Mutating a minibinder against a Caulobacteraceae DUF1731 domain-containing protein

The binder covers a surface made of a helix with hydrophobic and acidic side chains, the exposed edge of a neighboring strand, and the N-terminal loop of the target, a DUF1731 domain-containing protein from Caulobacteraceae. The 66-residue starting design pairs its first strand with that edge and lays a long loop across the helix. All structures are computed, and every verdict on binding comes from a prediction of the interface, not a measurement.

Target sequence: MFGPGEKGNYSNLAGALKRGLFAYPGRKTTIKSGGFVDELLAAIEFAIEKQEAEITFNFAYPTESTTEDIVKTFGRVSSVGVKYPILPIAPLLAIAWGFEVLSKLGFKNPIHRERIWKLVRSTRVKPGWLLSNGYVFETDIEAALKTWSQETQGTFA

Starting binder: QRLHLTYSDINAGDMDNVEVRINRGADYYRVTIRLRDDDDDDDDEYIIEFYVYVDDNGDYYVHLVN

In silico complex, binder last:
């Protein structure tokens, strides 16, 4: 999930791209599921209008996006570079292991090898109920990033 | 008016798995959003619940639980 006020992965990615200091962790082909907060609210409105006693659905854009696709989309929406290196997984795991050792020695930190694996792991959520019930997505990733940029004066804050 | 919440009201964080449940009441809808960051054995999930009321004009109003 992303949108104005996010302090997570999409906001951090936007900042890294603006600074030109980004590297893909492990690979650039990791698939990230999720969507724009305004689209989630539109999907909830659609479901409410069905007036059924109970509805349960998964939310994601129907088109899968790799990390590289997202980086390139930022390049189309803003004036950031789109060519970045891949940082191999083995060095990242070694660094994270070092921080785990520091944590055991009393230098607490949030960096662990498991968090590195989460960066590389793909998430494949499908909007099955929405598509089967005739929901039409109002945005895609590019339109969403344009709206996010406009609402935050290009800061993605 | 359309349904609106700010990102801080949802507090979705870095969650990639989004499941929505809607239960219809007499004059409201209970919306429960379950957020998870992956499919592993960790139970890192967040539950956001709010009530949606629709007035006679078809305008949406939201009441947050927390």
């Amino acid at each position: 999930m992303f949108g104005p006020g996010e302090k997570g992965n999409y906001s951090n990615l936007a900042g890294a791209l603006k600074r030109g200091l980004f590297a893909y962790p492990g690979r650039k082909t990791t698939i990230k599921s999720g969507g724009f907060v305004d689209e989630l609210l539109a999907a909830i409105e659609f479901a409410i209008e069905k007036q059924e006693a109970e509805i349960t659905f998964n939310f994601a854009y129907p088109t899968e996006s790799t990390t590289e696709d997202i980086v390139k989309t930022f390049g189309r929406v803003s004036s950031v570079g789109v060519k970045y290196p891949i940082l191999p997984i083995a060095p990242l795991l070694a660094i994270a292991w070092g921080f785990e050792v520091l944590s055991k020695l009393g230098f607490k930190n949030p960096i662990h090898r498991e968090r590195i694996w989460k960066l590389v792991r793909s998430t494949r959520v499908k909007p099955g109920w929405l598509l089967s019930n005739g929901y039409v997505f109002e945005t895609d990733i590019e339109a969403a990033l344009k709206t996010w940029s406009q609402e935050t004066q290009g800061t993605f804050a | 008016q359309r349904l609106h919440l700010t990102y801080s009201d949802i507090n979705a964080g870095d969650m990639d798995n989004v499941e929505v449940r809607i239960n219809r009441g007499a004059d409201y809808y209970r919306v429960t959003i379950r957020l998870r960051d992956d499919d592993d054995d960790d139970d890192d999930e967040y539950i956001i619940e709010f009530y949606v009321y629709v007035d006679d004009n078809g305008d949406y109003y939201v009441h947050l639980v927390n």

Each trial mutates the incumbent, the best binder so far, which begins as the starting design. Mutations made together share one outcome, so explanations are inferences.

Trial 1, Asp14Glu+Glu19Asp+Val20Ile, is predicted to impair binding. In the binder's loop, Glu14 finds a salt bridge to target Arg115 but gives up packing on target Gly8 and Asn9 and a hydrogen bond to the latter's backbone. On the first strand, the shorter Asp19 stops packing on target Thr56. Ile20 adds contact with target Leu40, apparently too little compensation.

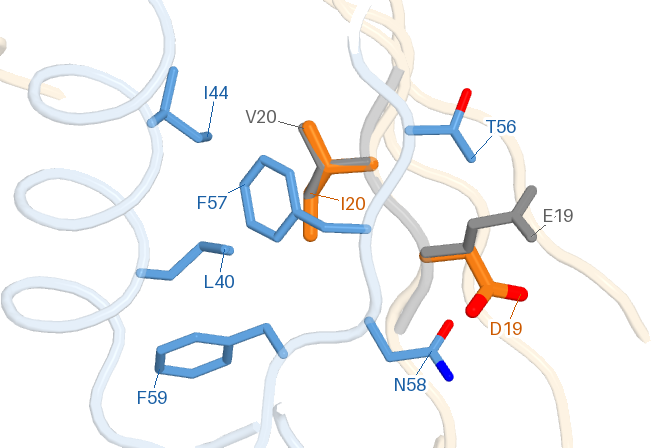
Val20Ile and Glu19Asp near target Leu40, Ile44 and Thr56, with old side chains gray, new ones orange and target residues blue. In every panel, a dashed line is a polar contact in that particular model; only those that persist from model to model count as bonds in the text.

Trial 2 applies Glu19Gly+Arg21Val+Arg24Val, and the modelled interaction gets weaker. Val21 packs on target Glu54 and Thr56, but Gly19 has no side chain to offer Thr56. Val24 keeps the backbone pairing with target Ala53, yet loses arginine's packing along target Gln51 and Glu52 and its hydrogen bond to the Gln51 backbone. The end of the strand may need that reach.

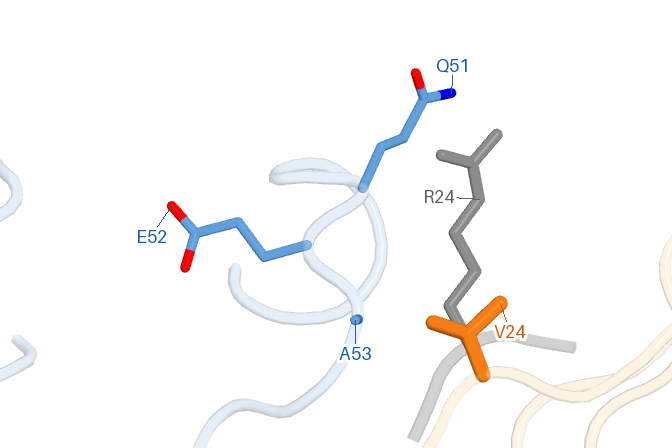
Arg24Val beside target Gln51, Glu52 and Ala53.

In trial 3, Asn23Tyr+Ile33Tyr+Asp42Arg, predicted binding is reduced. Tyr23 and the second strand's Tyr33 turn glancing contacts into packing on target Glu54 and Leu40, respectively. Reversing the charge at loop position 42 removes a salt bridge to target Lys118, which may outweigh those gains.

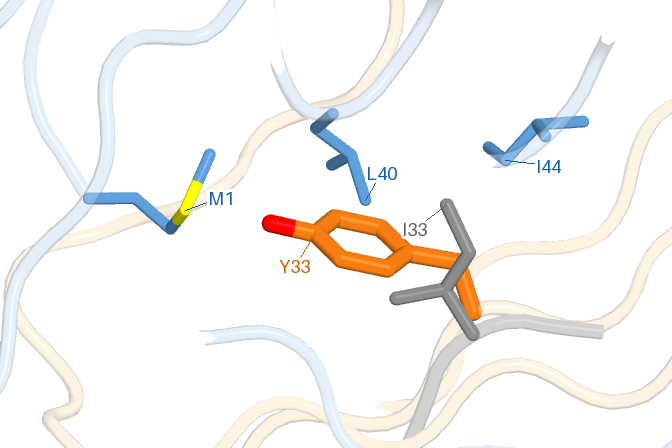
Ile33Tyr near target Met1, Leu40 and Ile44.

Trial 4 tests Asn17Pro+Glu19Lys+Arg21Gln, which is predicted to bind worse. Pro17 and Lys19 keep their predecessors' packing on target Val125 and Thr56, and Gln21 gains a hydrogen bond to target Glu54. These contacts do not explain the result, though nearby binder Asp14 loses its hydrogen bond to target Asn9.

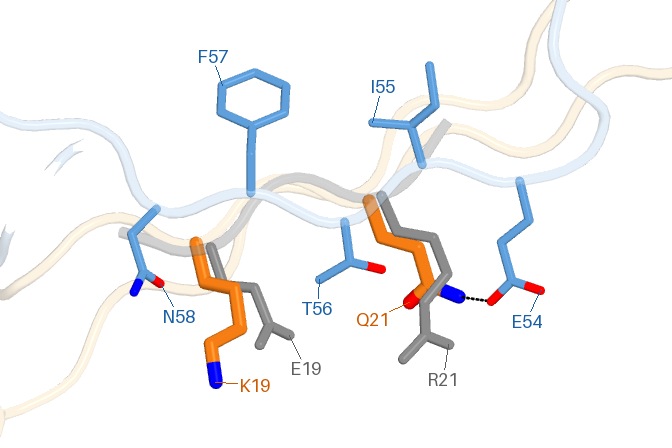
Glu19Lys and Arg21Gln along the target strand from Glu54 to Asn58.

With Tyr7Arg+Gly25Arg+Val31Leu in trial 5, the modelled interaction gets stronger. Tyr7 lay against the target's N-terminal residues and Val37. Arg7 keeps Val37, packs on target Pro4 and forms salt bridges with target Asp38 and Glu151. Arg25 has no steady contact, and Leu31 packs on target Ile44 as valine did. Charge pairing is the likeliest explanation, although it is not tested alone. All three mutations enter the incumbent.

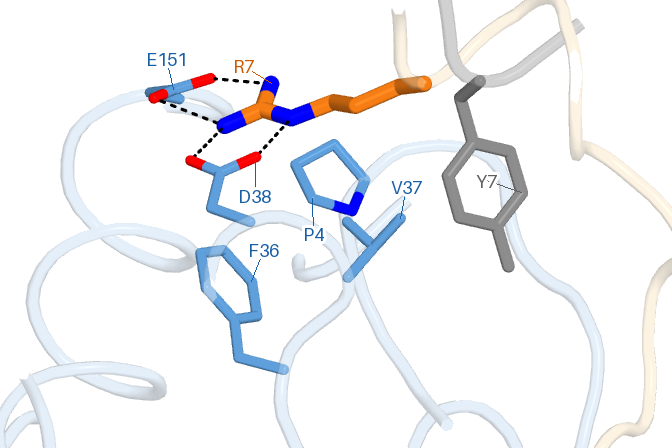
Tyr7Arg near target Pro4, Val37, Asp38 and Glu151, with the old binder laid onto the new pose.

Trial 6, Arg2His+Ile22Leu+Tyr60Asp, greatly reduces predicted binding. His2 lacks arginine's salt bridge to target Glu49, while Leu22 preserves packing on target Ala47 and Ile48. On the fourth strand, Tyr60 covered target Ile48 and Glu49. Asp60 only grazes Ile48 and brings negative charge toward an acidic part of the helix, a plausible poor match.

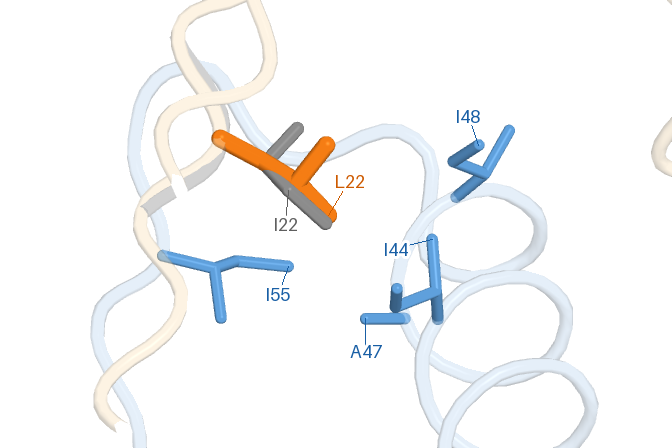
Ile22Leu among target Ile44, Ala47, Ile48 and Ile55.

Trial 7 makes Ile10Leu+Gly13Ala+Asp16Asn and is predicted to bind far worse. Leu10 shifts from target Leu40 to Met1, and Asn16 trades a hydrogen bond with target Asn9 for one with Thr123. Ala13 loses glycine's backbone hydrogen bond to target Glu6. Glycine allows backbone angles that other residues resist, so even a methyl group may disturb this loop.

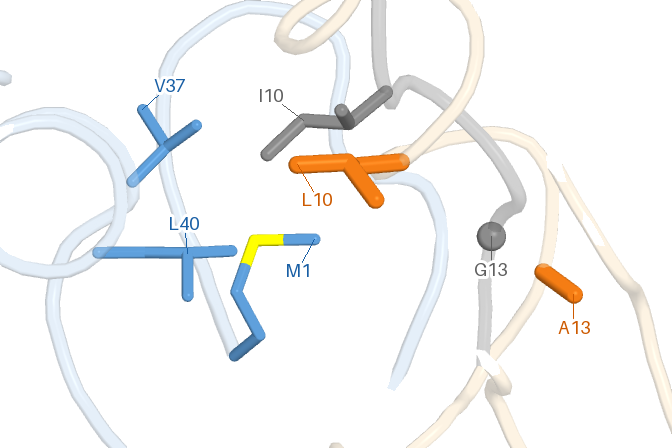
Ile10Leu and Gly13Ala near target Met1, Val37 and Leu40, with the old binder laid onto the new pose.

Under Ile10His+Arg24Lys+Leu31Phe, trial 8, the modelled interaction gets much weaker. The more polar His10 leaves target Leu40 and finds no steady partner. Lys24 retains arginine's packing but not its hydrogen bond to the backbone of target Gln51. Phe31 reaches target Ile48 as well as Ile44, but extra contact need not mean a better fit.

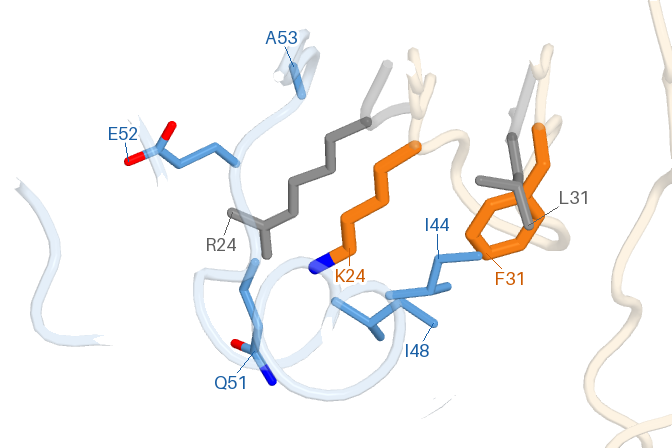
Arg24Lys and Leu31Phe with target Ile44, Ile48 and Gln51 to Ala53.

Trial 9, Asp16Pro+Asn17Tyr+Asn23Gln, is predicted to improve binding. Pro16 gives up a hydrogen bond to target Asn9 and packs on target Thr123. Tyr17 lies against target Thr123 and Val125, which asparagine only brushed, and Gln23 reaches target Glu54. Binder Asp14 also gains packing on target Phe2 and Tyr10 and a hydrogen bond to the Tyr10 backbone. Proline may steady the loop while the ring adds packing. All three mutations are carried forward.

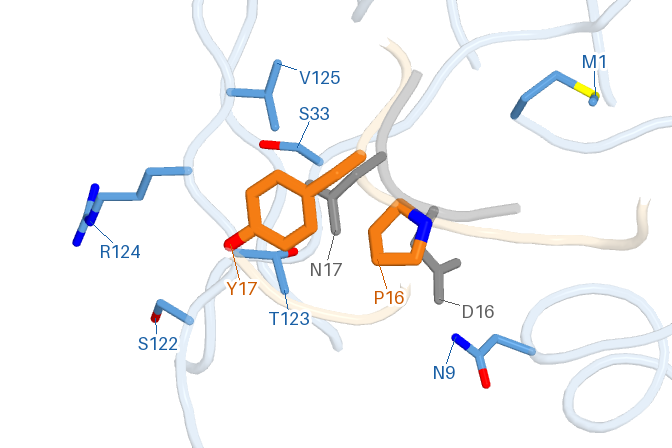
Asp16Pro and Asn17Tyr near target Asn9, Thr123 and Val125.

Trial 10 combines Ile10Leu+Asn11Leu+Phe50Tyr, and predicted binding is about the same. Leu10 holds target Val37 and Leu40 but loses Leu41. Leu11 packs along target Met1 to Gly3 and on Glu6, where asparagine had little contact, and position 50 stays off the interface. Gains and losses may cancel, and leucine at 10 seems tolerable here. The incumbent stays.

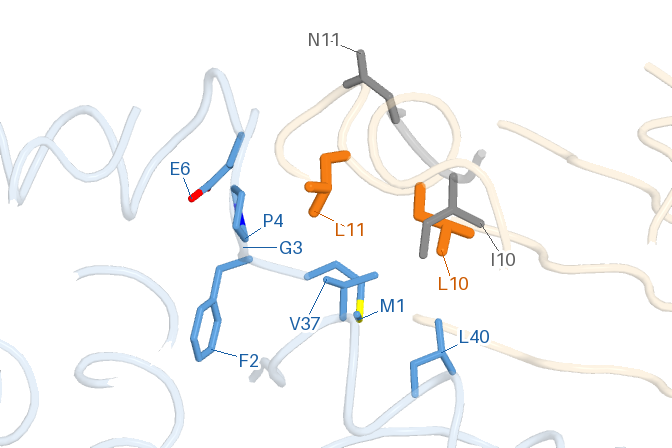
Asn11Leu and Ile10Leu near target Met1, Phe2, Glu6, Val37 and Leu40, with the old binder laid onto the new pose.

In trial 11, Ala12His+Gly13Asp+Leu31Tyr is predicted to impair binding severely. Positions 12 and 13 lose their backbone hydrogen bonds to target Glu6, suggesting that larger side chains disrupt the loop's close approach. Tyr31 adds contact with target Ile48, as phenylalanine did, without rescuing the design.

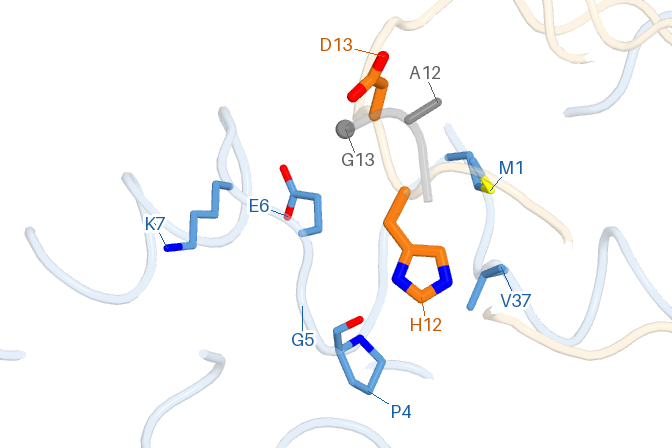
Gly13Asp and Ala12His near target Met1, Glu6 and Lys7.

For trial 12, Asp14Leu+Val18Leu+Tyr60Asp, predicted binding falls sharply. Asp14 was hydrogen-bonded to the backbone of target Lys7, Asn9 and Tyr10. Leu14, whose side chain cannot accept hydrogen bonds, loses this network and merely skims target Glu6. Leu18 keeps valine's contacts with target Met1, Leu40 and Phe59, while Asp60 again leaves target Ile48 and Glu49. Either loss could be costly.

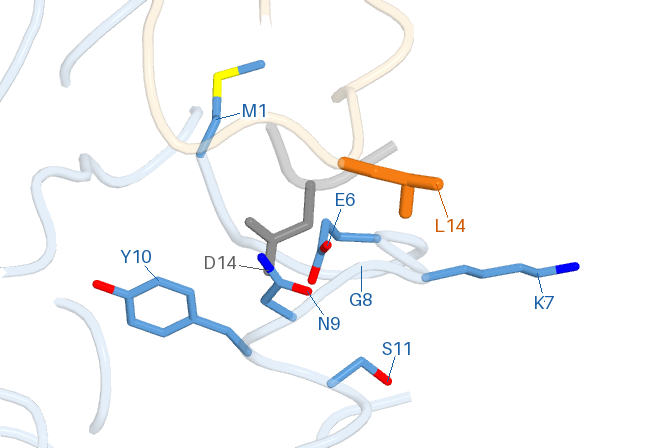
Asp14Leu beside the target segment from Glu6 to Ser11.

Trial 13 introduces Gly13Asp+Arg21Leu+Tyr60Arg, and the modelled interaction weakens greatly. Asp13 again lacks the bond to target Glu6, and Leu21 replaces a salt bridge to target Glu54 with packing alone. Arg60 makes only glancing contact with target Glu45, Ile48 and Glu49, so a complementary charge does not appear to replace tyrosine's ring.

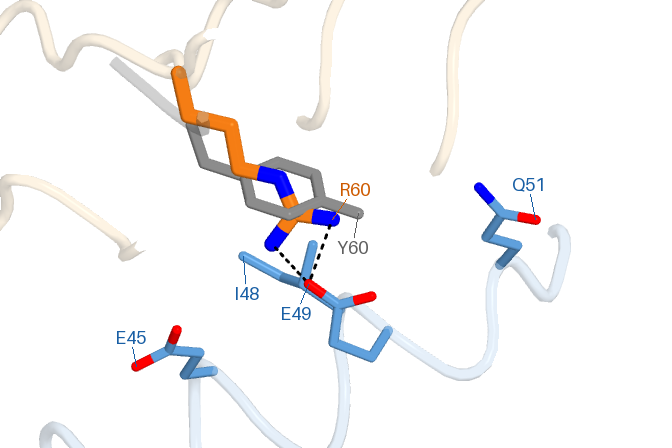
Tyr60Arg near target Glu45, Ile48 and Glu49.

Trial 14, Leu5Phe+Arg7Lys+Leu31Met, is predicted to bind much worse. Phe5 keeps target Leu41 but loses Ile44. Lys7 retains arginine's packing and salt bridges, and Met31 adds target Ile48. These modest changes hardly explain so large a drop, although the binder's loop also loosens, with Ile10 leaving target Leu40 and Gly13 losing its bond to target Glu6.

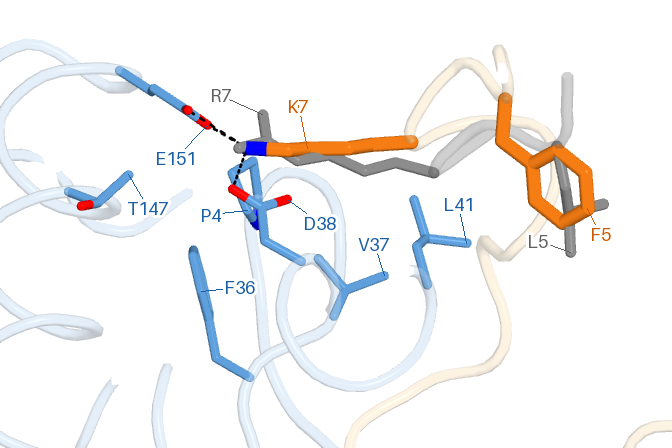
Arg7Lys and Leu5Phe near target Val37, Asp38, Leu41 and Glu151.

With Ala12Phe+Glu19Val+Tyr60Phe in trial 15, predicted binding is strongly reduced. Phe12 packs on target Met1, but both it and binder Gly13 lose their backbone bonds to target Glu6. Val19 no longer packs on target Thr56. Phe60 keeps target Ile48 but not Glu49, suggesting that tyrosine's hydroxyl helps it span that boundary between nonpolar and charged surface.

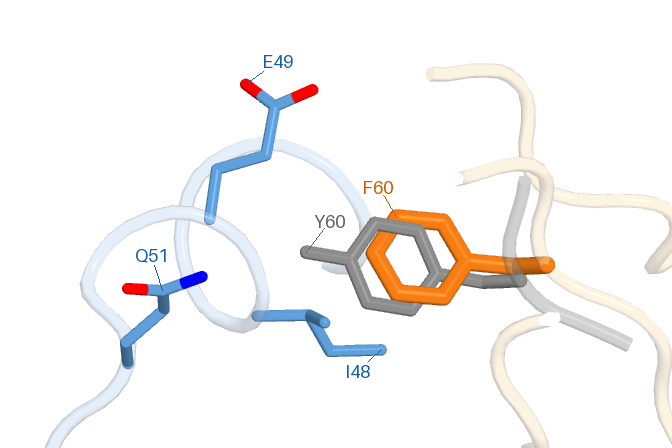
Tyr60Phe beside target Ile48, Glu49 and Gln51.

Trial 16 brings Arg7Lys+Tyr17Arg+Leu31Tyr, and the modelled interaction becomes far weaker. The binder shifts on the target. This time Lys7 keeps only target Pro4 and loses the salt bridges, so lysine may hold this site less reliably than arginine. Arg17 keeps target Val125 but not Thr123, and Tyr31 again extends to target Ile48, perhaps crowding the helix.

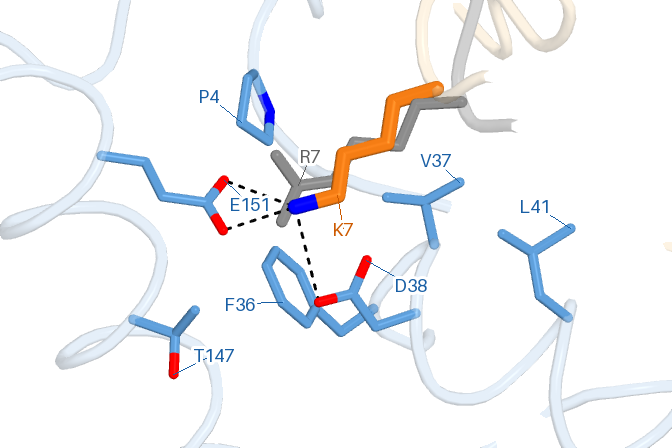
Arg7Lys near target Pro4, Val37, Asp38 and Glu151.

In trial 17, Gly13Ser+Arg24Lys+Ile47Val is predicted to impair binding heavily. Ser13 loses the bond to target Glu6, like the other replacements for glycine, and neighboring Asp14 loses its backbone bond to target Lys7. Lys24 lets go of target Gln51. Position 47, on the third strand, has no steady target contact before or after.

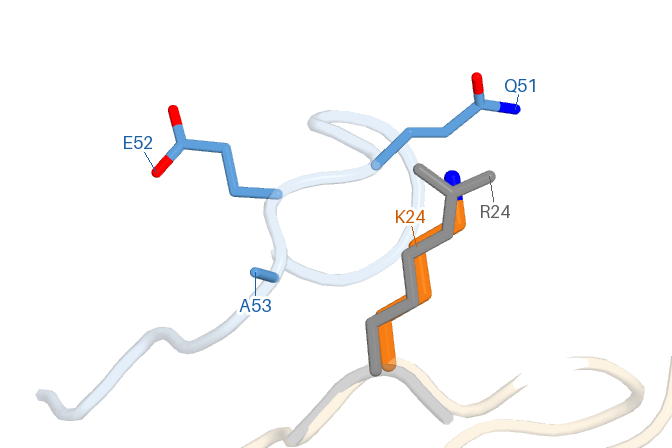
Arg24Lys beside target Gln51, Glu52 and Ala53.

Trial 18, Arg2Tyr+Thr6Val+Asp43Leu, is predicted to bind worse. Tyr2 packs on target Glu45 and Ile48 but gives up the backbone hydrogen bond to Glu45 and the salt bridge to target Glu49. Val6 loses a faint contact with target Leu41, and Leu43 stays off the interface. As with histidine, the loss of positive charge at position 2 may matter.

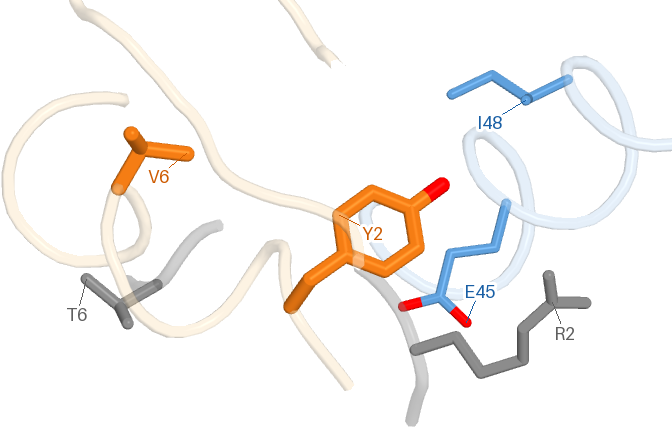
Arg2Tyr and Thr6Val with target Glu45 and Ile48, the old binder laid onto the new pose.

The best design overall comes from trial 9 and carries Tyr7Arg+Asp16Pro+Asn17Tyr+Asn23Gln+Gly25Arg+Val31Leu. It is predicted to bind better than the start, and its modelled interface is confident.

Final binder: QRLHLTRSDINAGDMPYVEVRIQRRADYYRLTIRLRDDDDDDDDEYIIEFYVYVDDNGDYYVHLVN

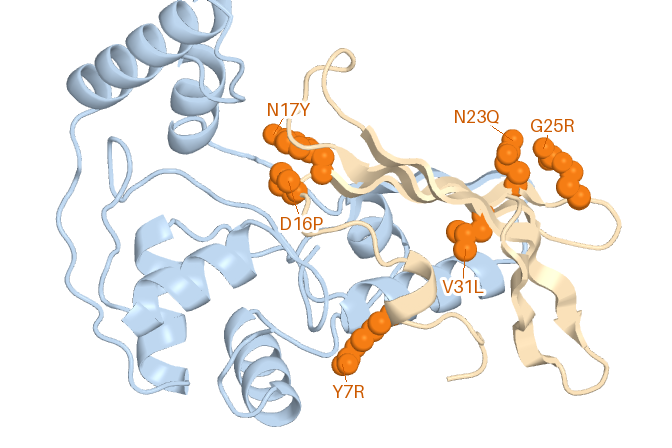
The final complex, with the target pale blue, the binder pale orange and side chains that differ from the start as orange spheres.

The predictions favor a binder whose Val18, Val20, Ile22 and Arg24 pair through their backbones with target Phe59, Phe57, Ile55 and Ala53. Aliphatic side chains at binder positions 3, 5, 10, 18, 20, 22 and 31 cover the target's hydrophobic face, from Val37 to Ile48. Around that core, the favored binder has Arg7 at target Asp38 and Glu151, Arg2 and Tyr60 at target Glu49, Arg24 at the target Gln51 backbone, Glu19 on target Thr56, and Pro16 and Tyr17 at target Thr123 and Val125. Its loop fits the target's N-terminal segment with a small Ala12, a flexible Gly13 and a hydrogen-bonding Asp14.

The predictions disfavor replacing those three loop residues or Tyr60, putting aromatic residues or methionine at 31, and swapping arginine for lysine at 7 or 24. Each of these changes comes bundled with others, so the warnings are firmest where the pattern repeats most, at binder positions 13, 31 and 60.